Researcher: The design is a 123-residue nanobody against a tail tube protein, or possibly one domain of it, from an unclassified Caudoviricetes virus.

The target sequence is: MEKLRRIMIGEKTYPFKIDLNVLEMVQEKYGSVKAFERELFGWRYRKDAEGKQMYSSDGVPMIYIVEPAVTAVKMILPAAVMEGLQIEADEHNRQMEEITEDYILHNCNVPYMDLCVMLQEEFSRCFAAKK

The starting nanobody is: QVQLQESGGGLVQAGGSLRVSCAASGRTFGYYTMAWFRQAPGKEREFLAAMDRDGSTAYGDSVRGRFTISRDYAKNSVDLQLDGLRPEDTAVYYCAASPLSFLVAEEEAYLYWGQGTQVTVSS

Co-folded model of the target and the binder:
Amino acid sequence: MEKLRRIMIGEKTYPFKIDLNVLEMVQEKYGSVKAFERELFGWRYRKDAEGKQMYSSDGVPMIYIVEPAVTAVKMILPAAVMEGLQIEADEHNRQMEEITEDYILHNCNVPYMDLCVMLQEEFSRCFAAKK
Amino acid sequence: QVQLQESGGGLVQAGGSLRVSCAASGRTFGYYTMAWFRQAPGKEREFLAAMDRDGSTAYGDSVRGRFTISRDYAKNSVDLQLDGLRPEDTAVYYCAASPLSFLVAEEEAYLYWGQGTQVTVSS
């Protein structure tokens, strides 16, 4: 029984988790987890005058940072909260709290960039190397 | 949520060597791309080296061949070996972590920073 991360929505905190169930939804919406990752983390390739991707002398892609895409955040936040609620309901042998995607989106008042960091960290947890 | 702690800075003579270490709390070592930067007084912060989640590495042009980034699994740290030190290497050395899973040299891609450790190279 591992304690889930939590996020303030309305007047209380809710659990959230990104796991295989959420990643499946990501793949269905974005075509790949990688395509989604670029939008959630907010980056673009730098391109030369001919439109080709630029690389450092070490072969590292050159990029620039943009704000994480609101559409990516809107997709994954409710999915992650509902997954967290389902996990807690199952753990306590009860039915999941009824909540809508619209309620979550309307009532999450966490500053946008803080919200993005919380989601990015949970996403990265899925791909952390074992120690 | 991620804490980074540098250590190992100090005074060394030109031509000498020093190892700086970056201890990371939690699972930063396994989540994030880790990097070293430095900043001398009056200069912009300079990219030195990075290691991504898979262990791939990249180096800035000014230090390639002299500095080596590595992991220490026993200490859960990312270290930078500084060899062939010169007075112009004098700077505060910073450890940083990026949520991006691949190598990046852009300072703006790094969200978490340590406090820095001073390296001073005397003639």

How does it sit?

Modeller: Numbering each chain sequentially, CDR3 lies across the target's F41, W43, V60, I63 and I65. CDR1 meets the target from S124 to A129, while CDR2 and nearby framework reach the loop holding target S57 and D58. All structures and binding effects here come from computation rather than measurement.

Researcher: In CDR3, V104 packs against target I63. What does V104P do?

Modeller: It is predicted to weaken binding sharply, and the mutant has no reliable docked position. Proline removes a backbone NH and restricts the chain, which may distort this part of the loop. The starting design remains the current lead.

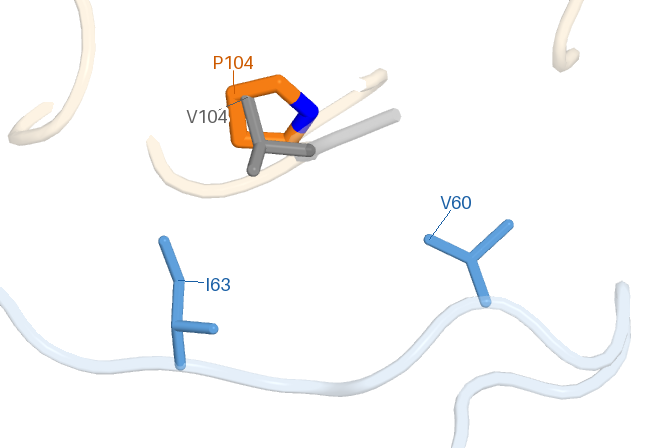
V104P is shown near target V60 and I63, with the old side chain gray, the new one orange and target residues blue. These views use one predicted model apiece and draw its polar contacts as dashes; the text counts only contacts that most of the models share.

Researcher: Y31, in CDR1, rests on target S124, R125 and A128. How about Y31N?

Modeller: Predicted affinity is essentially unchanged, so the current lead stays. Asparagine still touches S124 and A128 and adds a hydrogen bond to the S124 backbone, perhaps offsetting the lost packing on R125. The aromatic ring seems dispensable.

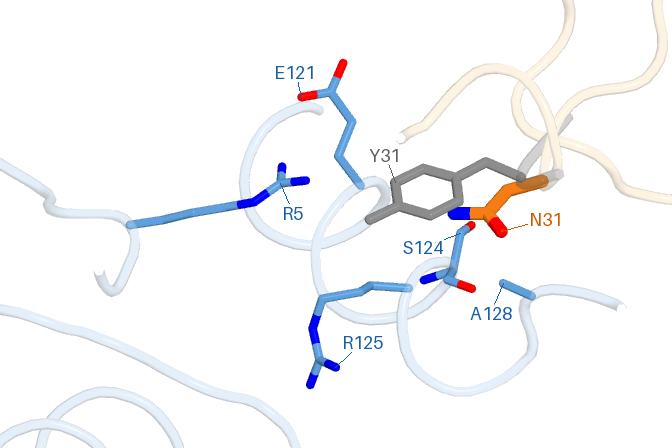
Y31N is shown with target S124, R125 and A128.

Researcher: Its neighbor G30 makes a backbone-to-backbone hydrogen bond with target A129. What happens with G30F?

Modeller: That mutation is expected to reduce affinity and is dropped. Phenylalanine reaches target K131, and binder Y31 picks up target F127, but the A129 bond disappears. Having no side chain probably lets glycine bring the two backbones together.

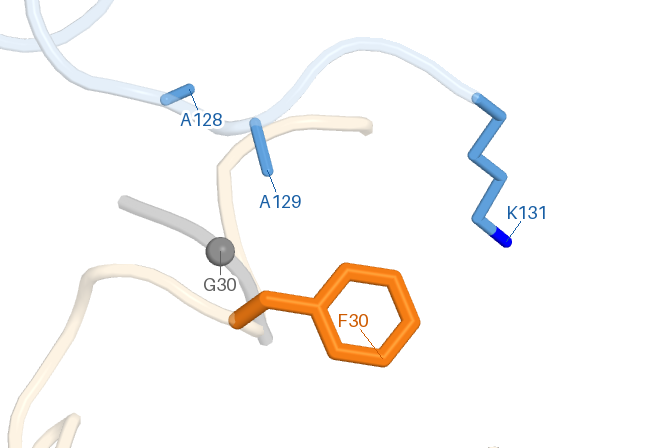
G30F is shown with target A128, A129 and K131.

Researcher: L100, in CDR3, sits against target F41 and W43. And L100H?

Modeller: The complex is predicted to be destabilized, so leucine stays. Histidine keeps F41 but loses W43. Despite new contacts with target E121, binder P99, L103 and E108 also lose interactions. A polar ring likely suits this aromatic patch less well than leucine does.

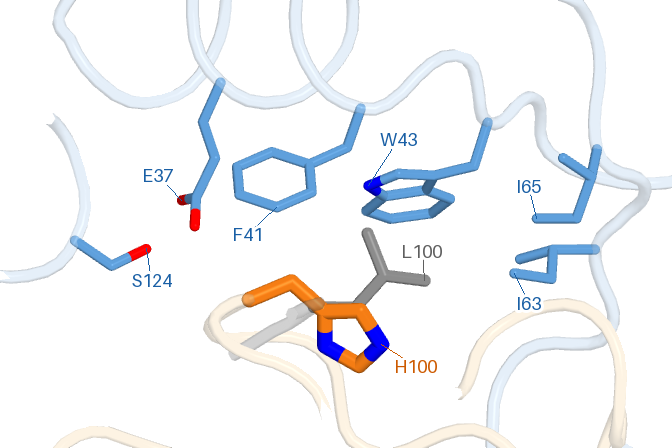
L100H is shown with target residues including F41 and W43.

Researcher: Y32, in CDR1, only grazes target E121. What about Y32E?

Modeller: A large reduction in affinity is expected, and it is not kept. The mutant's placement is too uncertain to describe. Charge repulsion from E121 is plausible, but so is the loss of a ring that supports the binder's own loops.

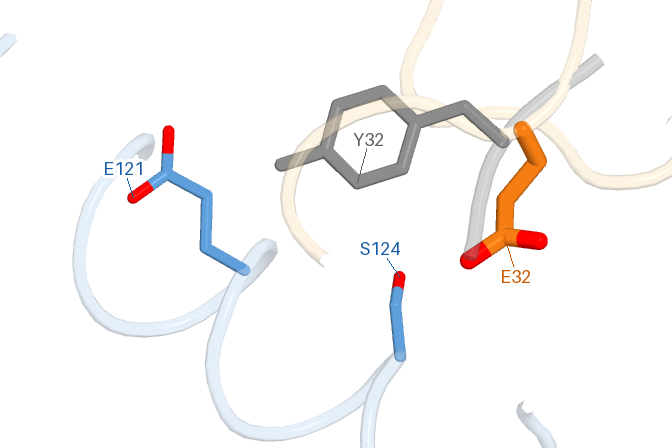
Y32E is shown with target E121 and S124.

Researcher: Back to V104 and its contact with target I63. How does V104D fare?

Modeller: It is predicted to destabilize the complex greatly, again with no trustworthy arrangement, so valine stays. Aspartate would be costly to bury against isoleucine. Taken with proline, this suggests a need for both a nonpolar side chain and an ordinary backbone.

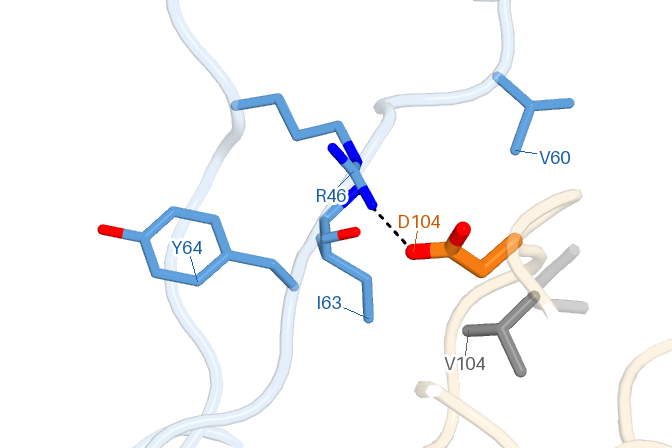
V104D is shown with target R46, V60, I63 and Y64.

Researcher: Position 31 still has tyrosine against target S124, R125 and A128. What does Y31I give?

Modeller: Y31I is expected to enhance affinity and becomes the current lead. Isoleucine packs on target E121 and S124, and binder L111 gains contact with target V117. Since asparagine made little difference, shrinking the residue is probably not enough; a branched, nonpolar shape may fit this helix more snugly.

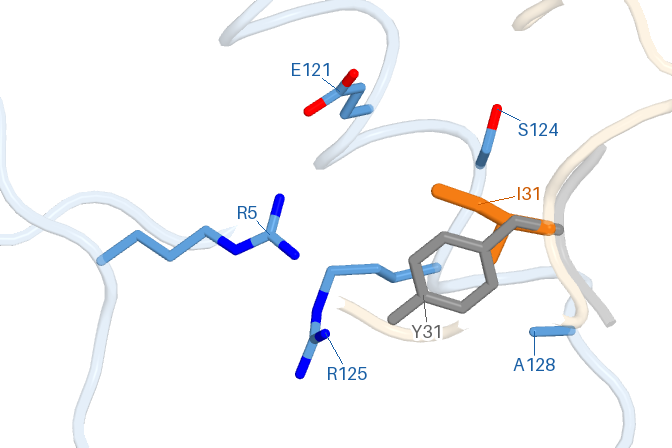
Y31I is shown with target E121, S124, R125 and A128.

Researcher: In CDR2, the binder's A58 touches the target's D58. What follows from A58P?

Modeller: Binding is predicted to be much weaker, with no dependable binding geometry, and the mutation is discarded. Proline may bend the backbone next to binder Y59, whose main chain hydrogen-bonds to that same aspartate.

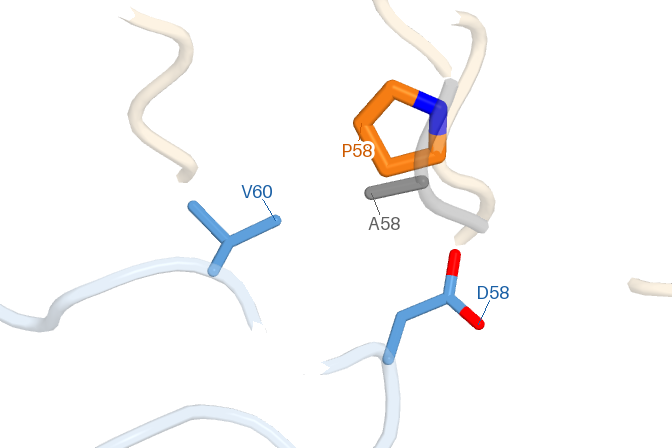
A58P is shown with target D58 and V60.

Researcher: In the current lead, Y32 hydrogen-bonds to target E121. What about Y32S?

Modeller: This is expected to reduce affinity severely, so Y32 remains. Where the mutant would sit is unclear. Serine is uncharged, so repulsion cannot explain both substitutions here. Tyrosine's bulk and reach are the likelier common requirement.

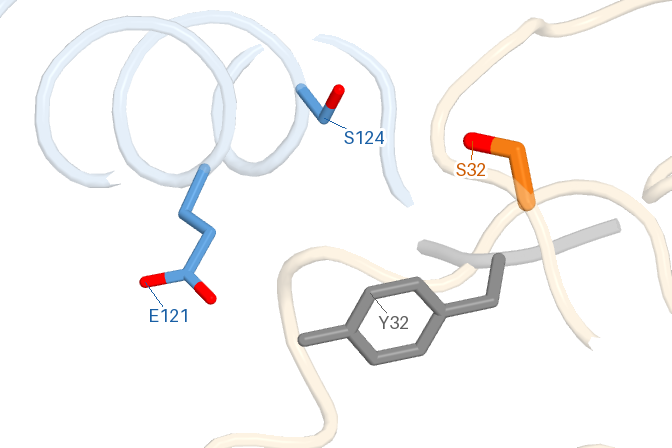
Y32S is shown with target E121 and S124.

Researcher: P99, in CDR3, contacts target F41. How does P99L compare?

Modeller: It is predicted to strengthen binding, and the current lead now carries Y31I and P99L. Leucine keeps F41 and also reaches target E121, while binder F102 gains target P61. The longer side chain probably fills space between two target helices, though a freer backbone could also contribute.

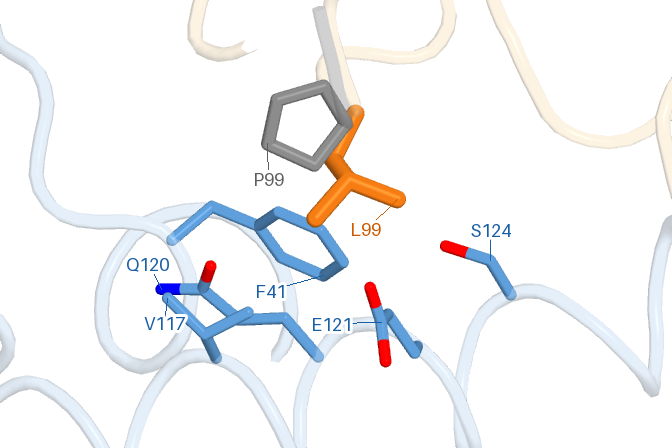
P99L is shown with target F41, V117, Q120 and E121.

Researcher: Further along CDR3, E108 packs on target I65 and hydrogen-bonds to its backbone. What does E108W do?

Modeller: Marked destabilization of the complex is predicted, so it is left out. Tryptophan only brushes target I63 and I65. Binder L99 gains target Q120, but binder E106 loses its packing and hydrogen bond at I63, and binder Y59 loses its bond to target D58. The bulky ring seems to push the loop off the target strand.

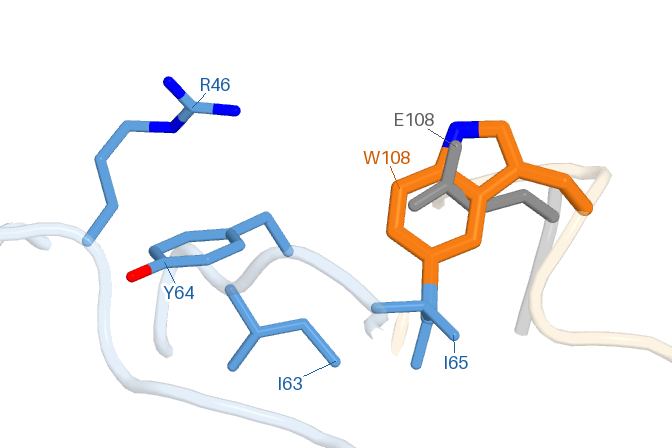
E108W is shown with target R46, I63, Y64 and I65.

Researcher: L103, also in CDR3, lies on target V60. And L103P?

Modeller: Enhanced affinity is expected, and it joins the current lead. Proline keeps V60, which binder F102 now touches too. Binder R53 regains its hydrogen bond to the target F127 backbone and binder A58 its contact with target D58, although binder E108 loses its bond to target I65. Proline may hold this turn in a suitable shape while remaining nonpolar.

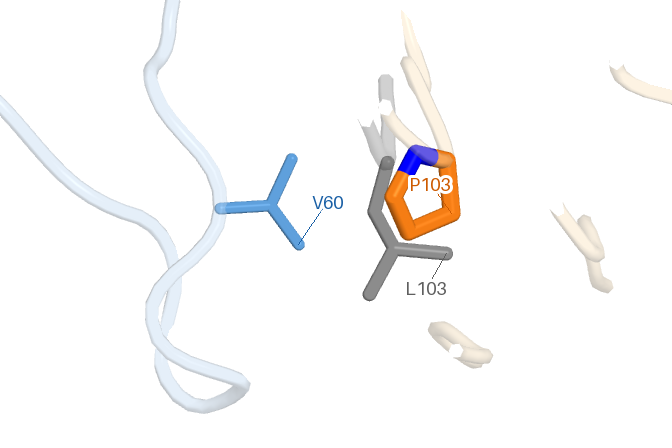
L103P is shown with target V60.

Researcher: With that proline now against target V60, what happens with P103W?

Modeller: P103W is predicted to weaken binding considerably, and proline is retained. Tryptophan touches target D58 as well as V60, and binder Y73 reaches target K131. However, binder R53 lets go of target F127, and binder I31 of target A128. The large ring may tilt the whole nanobody.

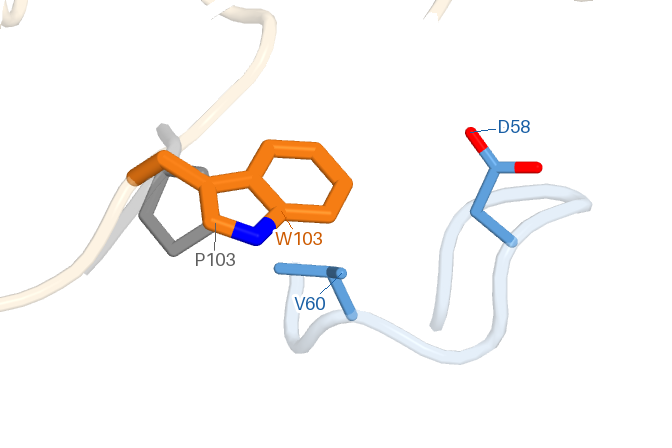
P103W is shown with target D58 and V60.

Researcher: And P103N, replacing the same proline on target V60?

Modeller: It is expected to reduce affinity, though less than tryptophan, so the current lead holds. Asparagine merely skims target V60 and P61. Binder Y73 again reaches target K131, but binder I31, A58 and F102 each lose a contact. Across these variants, a compact, rigid, nonpolar residue appears to fit best.

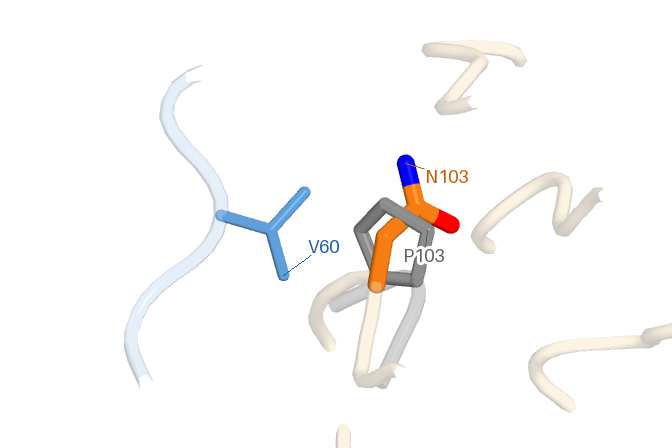
P103N is shown with target V60.

Researcher: The binder's T57, in CDR2, has only a glancing contact with target D58. What about T57V?

Modeller: Predicted binding stays about the same, and the mutation is not adopted. Valine makes no consistent target contact. Binder I31 and Y73 lose contact with target A128 and A129, respectively, while binder R27 moves away from the similarly charged target R125. The threonine hydroxyl probably contributes little.

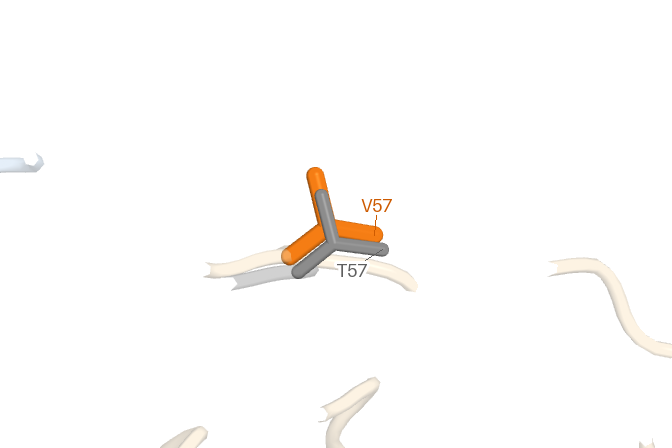
T57V is shown with no target residue close enough to draw.

Researcher: A109, in CDR3, packs against target I65. What does A109L do?

Modeller: It is predicted to destabilize the complex substantially, so alanine stays. Leucine touches both target I63 and I65, but binder V104 and E106 come away from I63, and the E106 hydrogen bond goes too. The added bulk likely displaces neighbors that already fit.

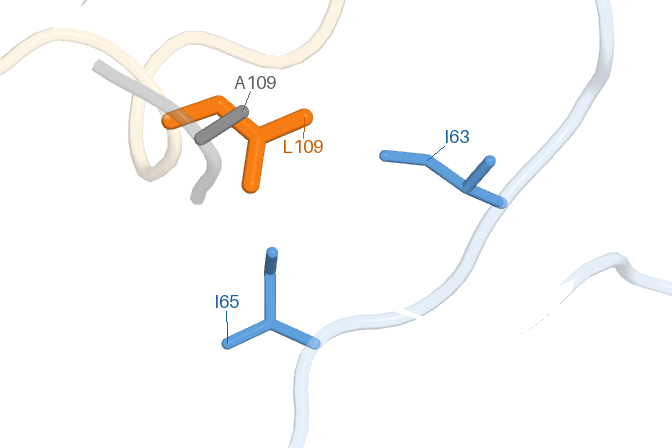
A109L is shown with target I63 and I65.

Researcher: Which design comes out best overall?

Modeller: The one combining Y31I, P99L and L103P. It is predicted to bind far more strongly than the start, and its interface is modelled with confidence.

Its sequence is: QVQLQESGGGLVQAGGSLRVSCAASGRTFGIYTMAWFRQAPGKEREFLAAMDRDGSTAYGDSVRGRFTISRDYAKNSVDLQLDGLRPEDTAVYYCAASLLSFPVAEEEAYLYWGQGTQVTVSS

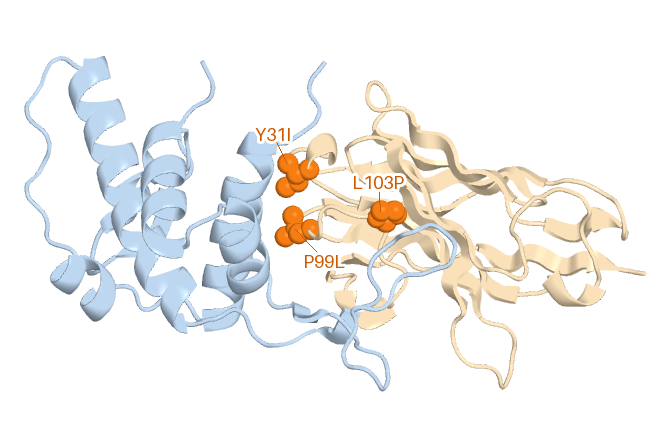
The final complex has the target in pale blue, the binder in pale orange and the side chains that differ from the start as orange spheres.

Researcher: So what does this target want from a binder?

Modeller: The predictions favor a closely fitted, largely nonpolar CDR3: leucine at 99 against target F41, Q120 and E121, leucine at 100 on target F41 and W43, and proline at 103 on target V60. Valine at 104 covers target I63, and a small alanine at 109 meets target I65. Binder F102 also spans this patch, though it is never varied.

Polar contacts surround that core in the final model. Binder S101 bonds to target E37, binder E106 to the target I63 backbone, and binder R53 to the target F127 backbone. Binder E108 forms a salt bridge with target R46, and binder R64 with target D58. In CDR1, the predictions favor glycine at 30, isoleucine at 31 along the target helix, and tyrosine at 32 reaching target E121.

They argue against extra bulk at binder positions 30, 103, 108 and 109, polar replacements at 100, 103 and 104, and trading Y32 for a shorter residue. Proline depends on its setting: it is favored at 103, but disfavored at 58 and 104, and second to leucine at 99.